Designing a minibinder against a bacterial protein kinase domain-containing protein

How can a small helical protein grip a surface where greasy side chains lie among charges and exposed backbone? It must cover the nonpolar parts while compensating any polar group it takes away from water. That is the problem posed by our target, a bacterial protein kinase domain-containing protein, of which this sequence may be a single domain.

Target: MVHDGQLLAVFNSAHRVMKAENILKKNGITILLIPAPRALSTDCGLAIRFNGDLLDTVLQELTSENLLPAIIYRKISDSNYEPIWKP

Starting binder, 64 residues: SVARYMLMILEAYKPGKDFKKKVKLLEKFAEGKISLEEVLDFLKKEYDEKEFENIKKNIEELVN

Predicted complex (target, then binder):
């Protein structure tokens, strides 16, 4: 379940999602692995959900590991997501 | 275990469809009771060609 205002990091491969989830969890960052919402076109079907106030922290960790996502969306409302970050 | 990631990939394409069967299939794979090839053979019958090719690509990346 994604609540309004939460962020979804989308990756271009399931392997990168797995690595990203492991790194973020290892560093105690609150995230959740979810099936990507059907409103989003994704190649791998997975997304990492986290609260908006964690954006900079998540980006710092993923940058340090060279695991930046393909795009990050913010949930506006049901079926409505806006891109808020690209590499 | 990669089985959790595999299940979530499948759920992204067809949420809730044959969920218990998919869970059991992936549990058998994780326990070493069936091979990846056997998992993919089952999935090939359950998804259309385009969906299956994306699923296969991502599952193979997880296992390899």
């Amino acid at each position: 379940m994604v609540h309004d205002g939460q962020l979804l990091a989308v990756f271009n491969s399931a392997h990168r999602v797995m690595k990203a989830e492991n790194i973020l969890k290892k560093n105690g960052i609150t995230i959740l692995l979810i099936p990507a919402p059907r409103a989003l076109s994704t190649d791998c079907g997975l997304a990492i959900r986290f609260n908006g106030d964690l954006l900079d922290t998540v980006l710092q960790e993923l940058t340090s590991e060279n695991l930046l996502p393909a795009i990050i969306y913010r949930k506006i409302s049901d079926s409505n997501y806006e891109p808020i970050w690209k590499p | 275990s990669v089985a959790r990631y595999m299940l979530m990939i499948l759920e992204a394409y067809k949420p809730g469809k044959d969920f218990k069967k998919k869970v059991k299939l992936l549990e058998k794979f994780a326990e070493g009771k069936i091979s990846l090839e056997e998992v993919l053979d089952f999935l090939k019958k359950e998804y259309d060609e385009k969906e299956f090719e994306n699923i296969k690509k991502n599952i193979e990346e997880l296992v390899n």

Every structure and binding change here is a computational prediction, not an experimental observation.

At the start, binder helix 1 lies across target Met18, Glu21, Leu33, Pro35 and Leu46 and reaches Arg38, while binder helix 4 meets target Ala14, Met18, Asp43 and Cys44. Mutations are always in the binder, and each variant is built on and compared with the incumbent, the best design so far.

1. Q: What do I9K and A12Y do to the interaction? A: They are predicted to loosen it greatly. In helix 1, Ile9 rests on target Leu46, and Ala12 on target Pro35 and Gly45. Afterwards the binder cannot be placed reliably. A buried charge or a crowded ring could be responsible, but the pair does not tell us which.

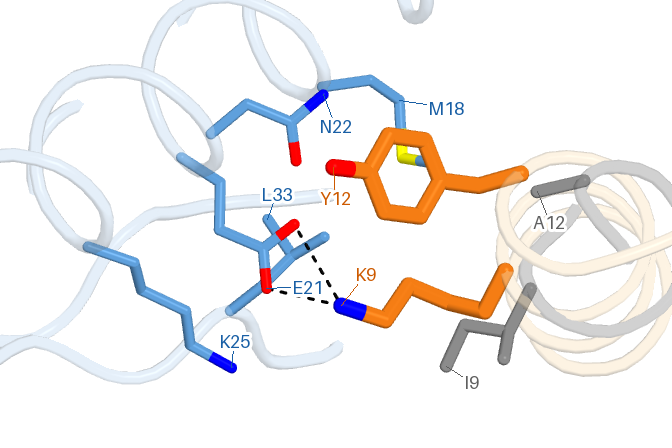
I9K and A12Y with target Met18, Glu21 and Leu33, the old binder overlaid on the new pose; old side chains are gray, new ones orange and target residues blue. Here and below, any dashes link polar atoms that lie close in one sampled model; the text follows the consensus of the predictions, so the two can differ.

2. Q: Is the Y5R, A30E variant a stronger or weaker binder than the incumbent? A: Much weaker, by prediction. Binder Tyr5 lies against target Met18, Glu21 and Leu33 and hydrogen-bonds to Glu21, whereas Ala30 in helix 2 has no lasting contact. The variant finds no dependable pose. Losing the ring is the likelier cause, though it is not isolated.

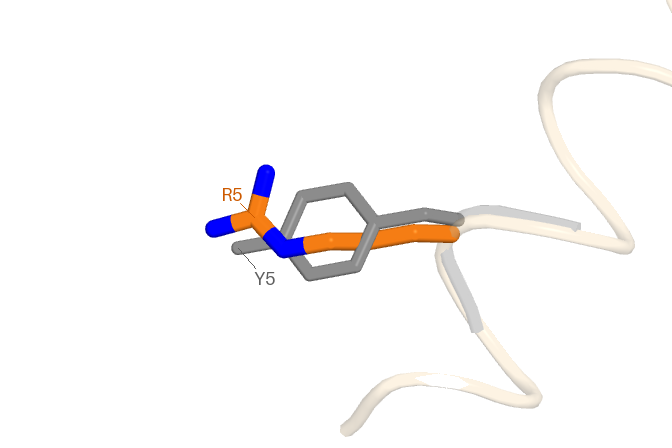
Y5R, with the old binder overlaid on the new pose and no target residue near enough to draw.

3. Q: Does N58F improve binding? A: No, predicted binding is on a par. Asn58 in helix 4 hydrogen-bonds to the backbone of target Ala14 and Asp43; phenylalanine gives up those bonds and packs against both residues and Cys44. Binder Met8 and Glu61 gain contacts with target Leu46 and Ser13, respectively, while binder Leu62 leaves target Met18. Gains may offset losses, and Asn58 stays.

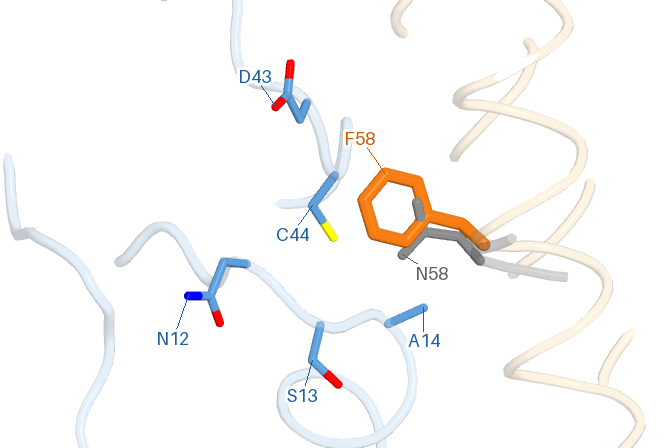
N58F with target Ala14, Asp43 and Cys44.

4. Q: How do I9A and L62R affect the interaction? A: The modelled interaction loosens sharply. Binder Ile9 covers target Leu46, and Leu62 in helix 4 covers target Ala14 and Met18. With one shortened and the other charged, no convincing pose remains, perhaps because both helices lose nonpolar support.

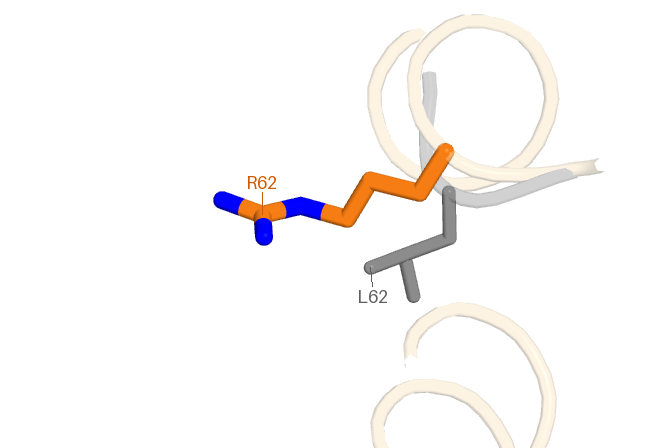
L62R, with the old binder overlaid on the new pose and no target residue in drawing range.

5. Q: Which describes N54R, stronger or weaker? A: Neither; it is predicted to bind about equally. Asn54 in helix 4 grazes target Asp43, and arginine only brushes that residue and Thr42. An opposite charge nearby does not guarantee a salt bridge, and the incumbent stays.

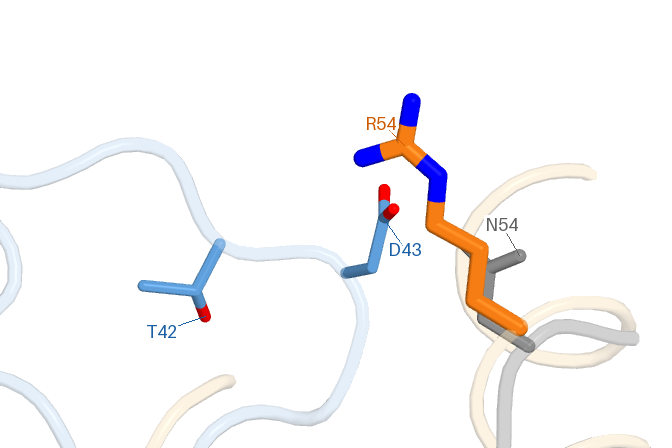
N54R with target Thr42 and Asp43.

6. Q: Has binding improved with R4E? A: No, predicted binding declines. Arg4 in helix 1 forms a salt bridge with target Glu21, although it is also near target Lys25. Glutamate might suit that lysine, yet the binder's placement becomes uncertain. This suggests that pairing with Glu21 matters more.

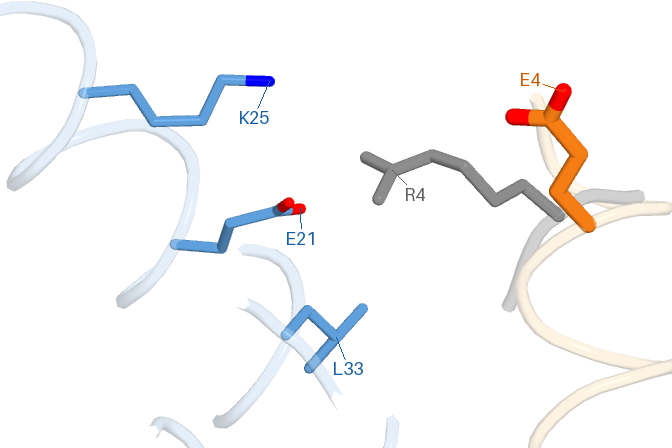
R4E with target Glu21, Lys25 and Leu33.

7. Q: What does N58R do to the interaction? A: It is predicted to loosen it severely. Binder Asn58 sits against the backbone of target Ala14 and Asp43; with arginine, no reliable pose emerges. Since phenylalanine is tolerated here, the trouble is probably charge or length more than the missing hydrogen bonds.

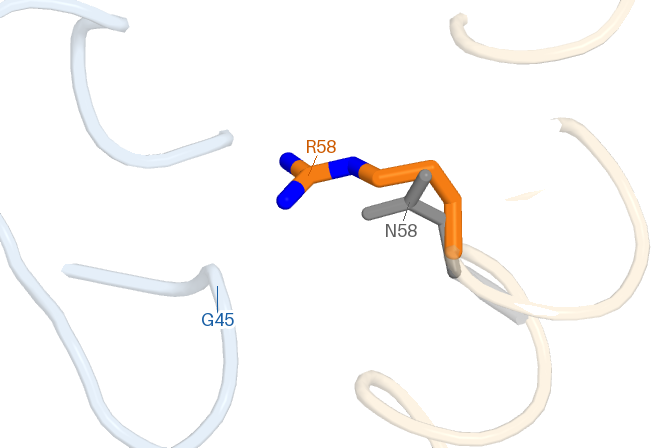
N58R with target Gly45, the old binder overlaid on the new pose.

8. Q: Do R4Y and E61R make a stronger binder or a weaker one? A: A far weaker one in the model. Tyrosine cannot keep binder Arg4's salt bridge to target Glu21, and Glu61 in helix 4, which skims target Ser13, Ala14 and His15, reverses its charge. The new pose is too uncertain to interpret, and either mutation may contribute.

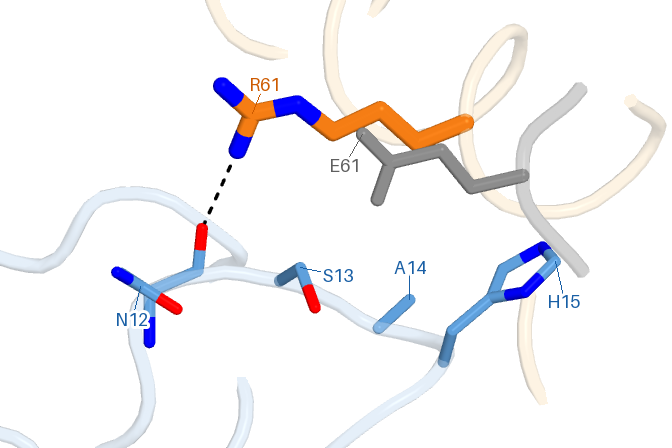
E61R with target Asn12, Ser13, Ala14 and His15.

9. Q: Does the Y13D, L62S variant bind better? A: No, computed binding falls steeply. Tyr13 in helix 1 makes a backbone hydrogen bond with target Arg38, and binder Leu62 lies on target Ala14 and Met18. Two large side chains become small and polar, leaving no trustworthy pose. Lost packing is plausible, but we cannot apportion it.

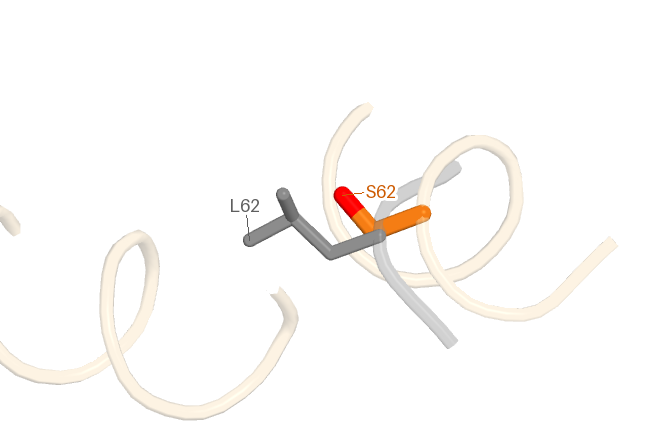
L62S, with the old binder overlaid on the new pose and no target residue close enough to show.

10. Q: What happens to the interaction with L62Y? A: It loosens greatly in the prediction. Binder Leu62 fits against target Ala14 and Met18, whereas tyrosine yields no settled arrangement. This single mutation suggests that the patch prefers a compact aliphatic group to a long, hydroxyl-tipped ring.

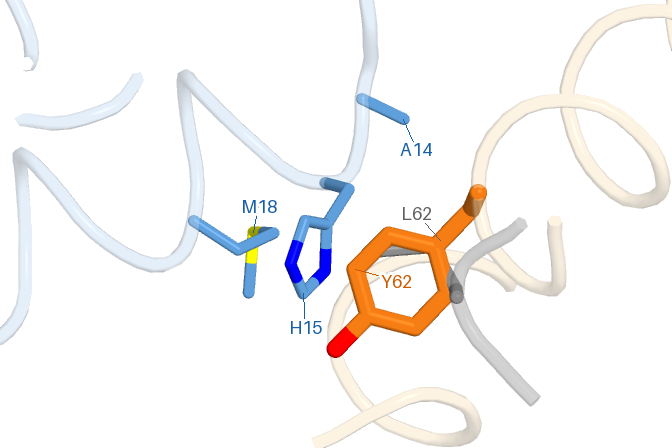
L62Y with target Ala14, His15 and Met18.

11. Q: Is the M8L, V23K variant stronger or weaker? A: Stronger, by prediction, and it becomes the incumbent. Met8 in helix 1 touches target Leu33, Ile34 and Pro35; leucine retains Leu33 and Pro35. Position 23, in helix 2, has no persistent target contact before or after. The contacts do not explain the gain, and neither mutation can claim it alone.

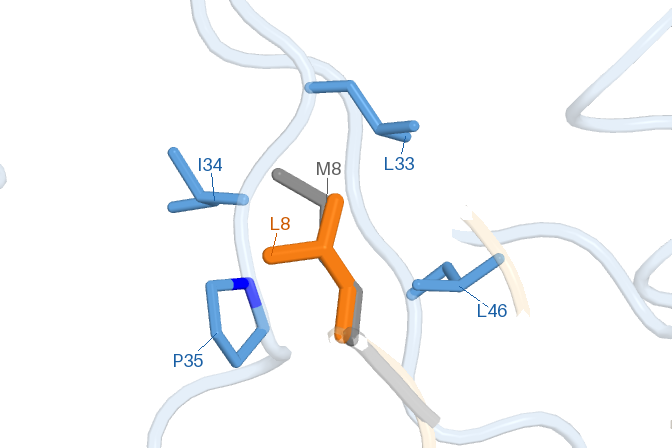
M8L with target Leu33, Ile34, Pro35 and Leu46.

12. Q: Do E11A and A12Q improve on the incumbent? A: No, expected binding drops sharply. In helix 1, Glu11 and Ala12 both lean on target Pro35, and Ala12 also meets target Gly45. The variant has no dependable placement. Both variants that enlarge position 12 fare badly, hinting at little room, but each carries a second mutation.

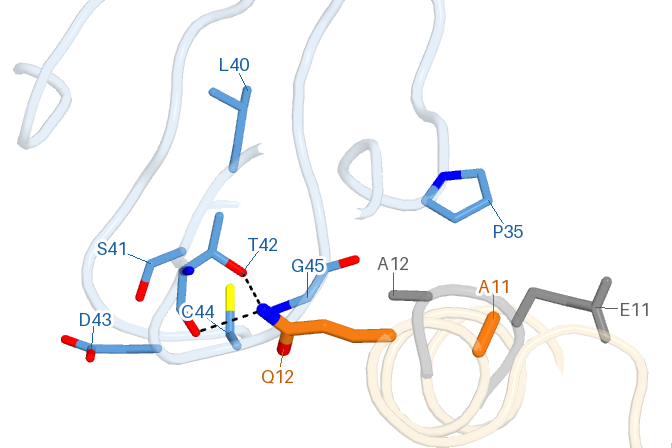
E11A and A12Q with target Pro35, Asp43, Cys44 and Gly45.

13. Q: What does E61S do to the interaction? A: It is predicted to tighten it, and Ser61 is carried forward. Where binder Glu61 only skims target Ser13, Ala14 and His15, serine hydrogen-bonds to the His15 backbone. A short hydroxyl group seems to suit this stretch better than a long, charged side chain.

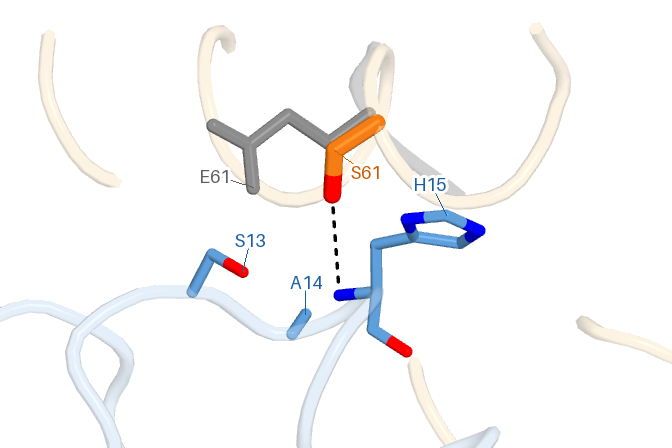
E61S with target Ser13, Ala14 and His15.

14. Q: Does F29Y give a stronger or weaker binder? A: Neither; modelled binding is equivalent. Neither ring at this helix 2 position steadily engages the target. Binder Tyr5 picks up target Leu46 without evident benefit, and Phe29 remains.

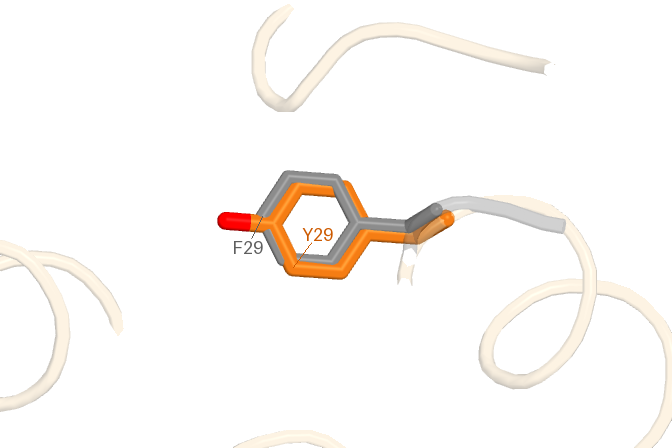
F29Y, with no target residue near enough to draw.

15. Q: Is binding better with Y13F and N54I? A: Yes, predicted binding improves, and both mutations are kept. Binder Tyr13 by now only grazes target Arg38 and Asp43, while Phe13 recovers the backbone hydrogen bond to Arg38. Binder Ile54 brushes target Thr42, Asp43 and Cys44, where asparagine brushes just Asp43. Target Leu46 gains contact with binder Tyr5 and loses one that binder Leu8 makes in the outgoing incumbent. Less polar side chains may settle better beside the target's loop, but we cannot separate their effects.

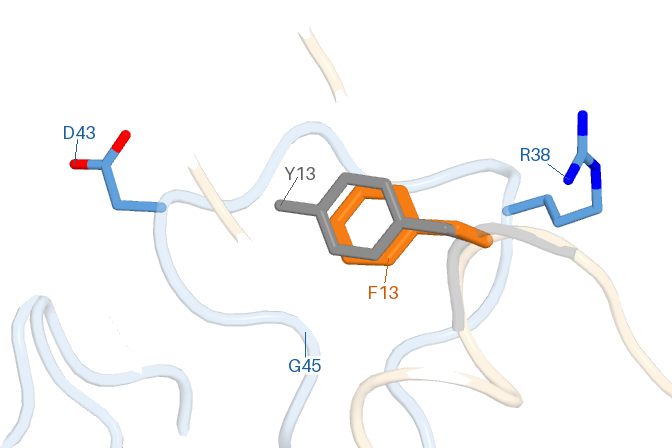
Y13F with target Arg38, Asp43 and Gly45.

16. Q: What does D48S do to the interaction? A: Nothing notable; the computed interaction holds. Neither aspartate nor serine at this binder loop position makes lasting contact with the target, so the charge seems unimportant. Asp48 stays.

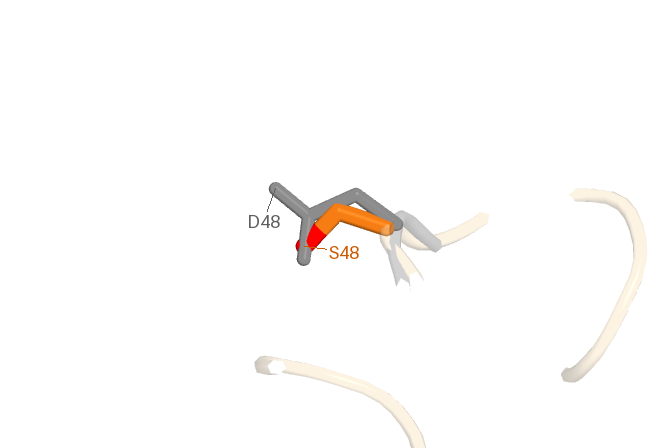
D48S, with no target residue in drawing range.

17. Q: Is the E11K variant stronger or weaker than the incumbent? A: Far weaker, as modelled. Binder Glu11 packs against target Pro35, which lysine scarcely reaches. Binder Tyr5 leaves target Leu46, and binder Asn58 trades its hydrogen bonds to the backbone of target Ala14 and Asp43 for one to Cys44. The charge reversal may shift how both helices sit.

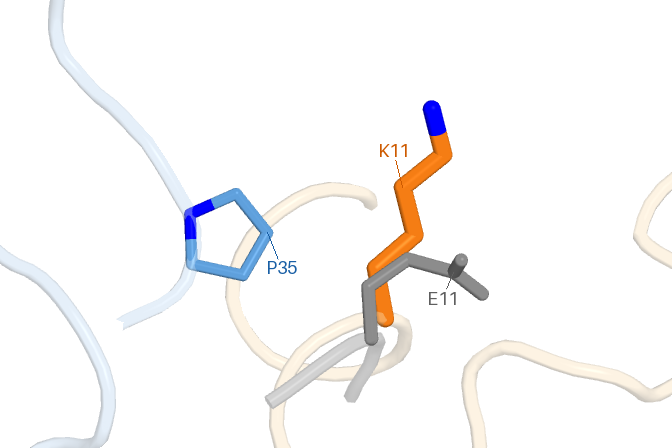
E11K with target Pro35.

18. Q: Does A3Q improve binding? A: No, it is predicted to be about the same. Although position 3 is in helix 1, neither alanine nor glutamine holds a contact with the target, which probably explains the indifference. Ala3 is retained.

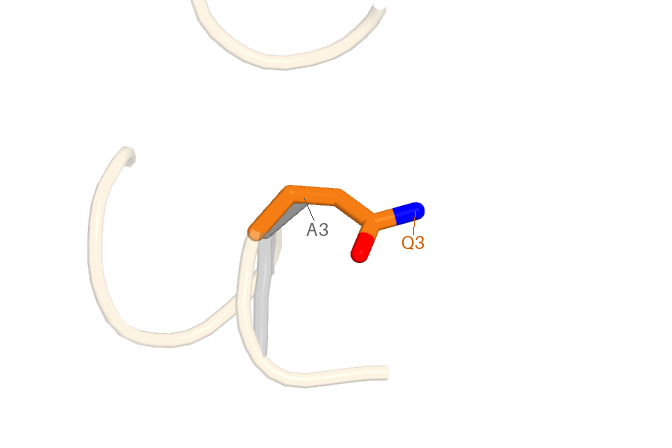
A3Q, with no target residue close enough to show.

19. Q: How does F13W affect the interaction? A: It is predicted to loosen it greatly. Binder Trp13 keeps the backbone hydrogen bond to target Arg38 and adds packing against target Cys44 and Gly45, while binder Leu8 regains target Leu46. However, Pro15 in the binder's loop loses target Arg38. The larger ring may displace that loop, though the contacts hardly account for so large a loss.

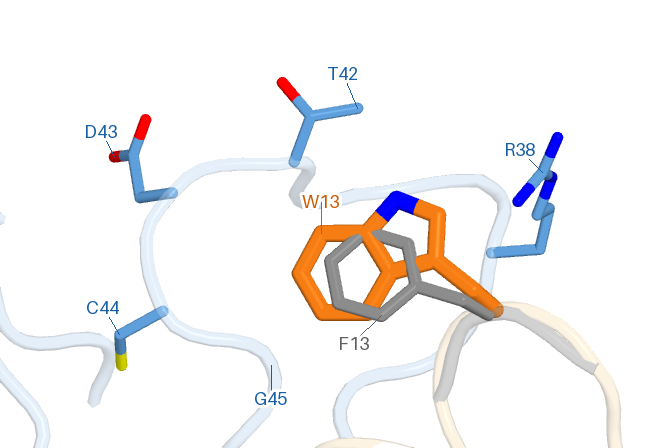
F13W with target Arg38, Asp43, Cys44 and Gly45.

The best design is variant 15, carrying M8L, Y13F, V23K, N54I and E61S. It is predicted to bind far better than the starting binder, and its interface is modelled with confidence.

Final binder: SVARYMLLILEAFKPGKDFKKKKKLLEKFAEGKISLEEVLDFLKKEYDEKEFEIIKKNIESLVN

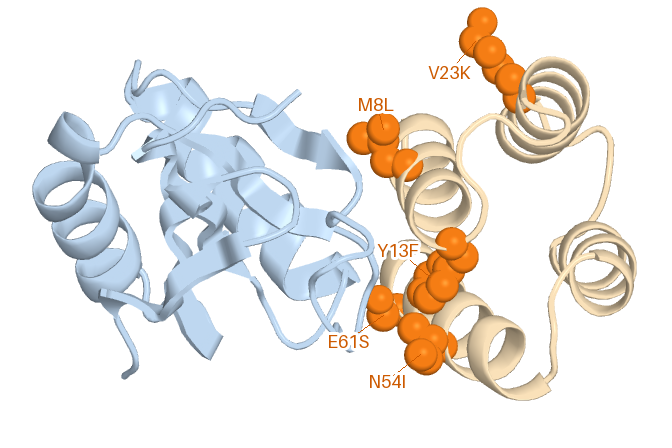
The final complex, with the target pale blue, the binder pale orange and side chains that differ from the start as orange spheres.

So what does this target want? Along binder helix 1, the predictions favor a largely nonpolar face of Tyr5, Leu8, Ile9 and a small Ala12, covering target Met18, Leu33, Pro35, Gly45 and Leu46, although the evidence for these positions comes from paired mutations. Beside that face, they favor binder Arg4 paired with target Glu21, binder Glu11 against target Pro35, and binder Phe13 and Pro15 at target Arg38.

On helix 4, they favor Leu62 over target Ala14 and Met18, and uncharged side chains next to the target's backbone: serine at binder position 61, and asparagine or phenylalanine at 58. They argue against reversing the charge at binder positions 4 or 11, placing arginine at 58, or enlarging 13 to tryptophan or 62 to tyrosine. Single mutations away from the interface make little predicted difference, and extra contacts do not by themselves make a better design.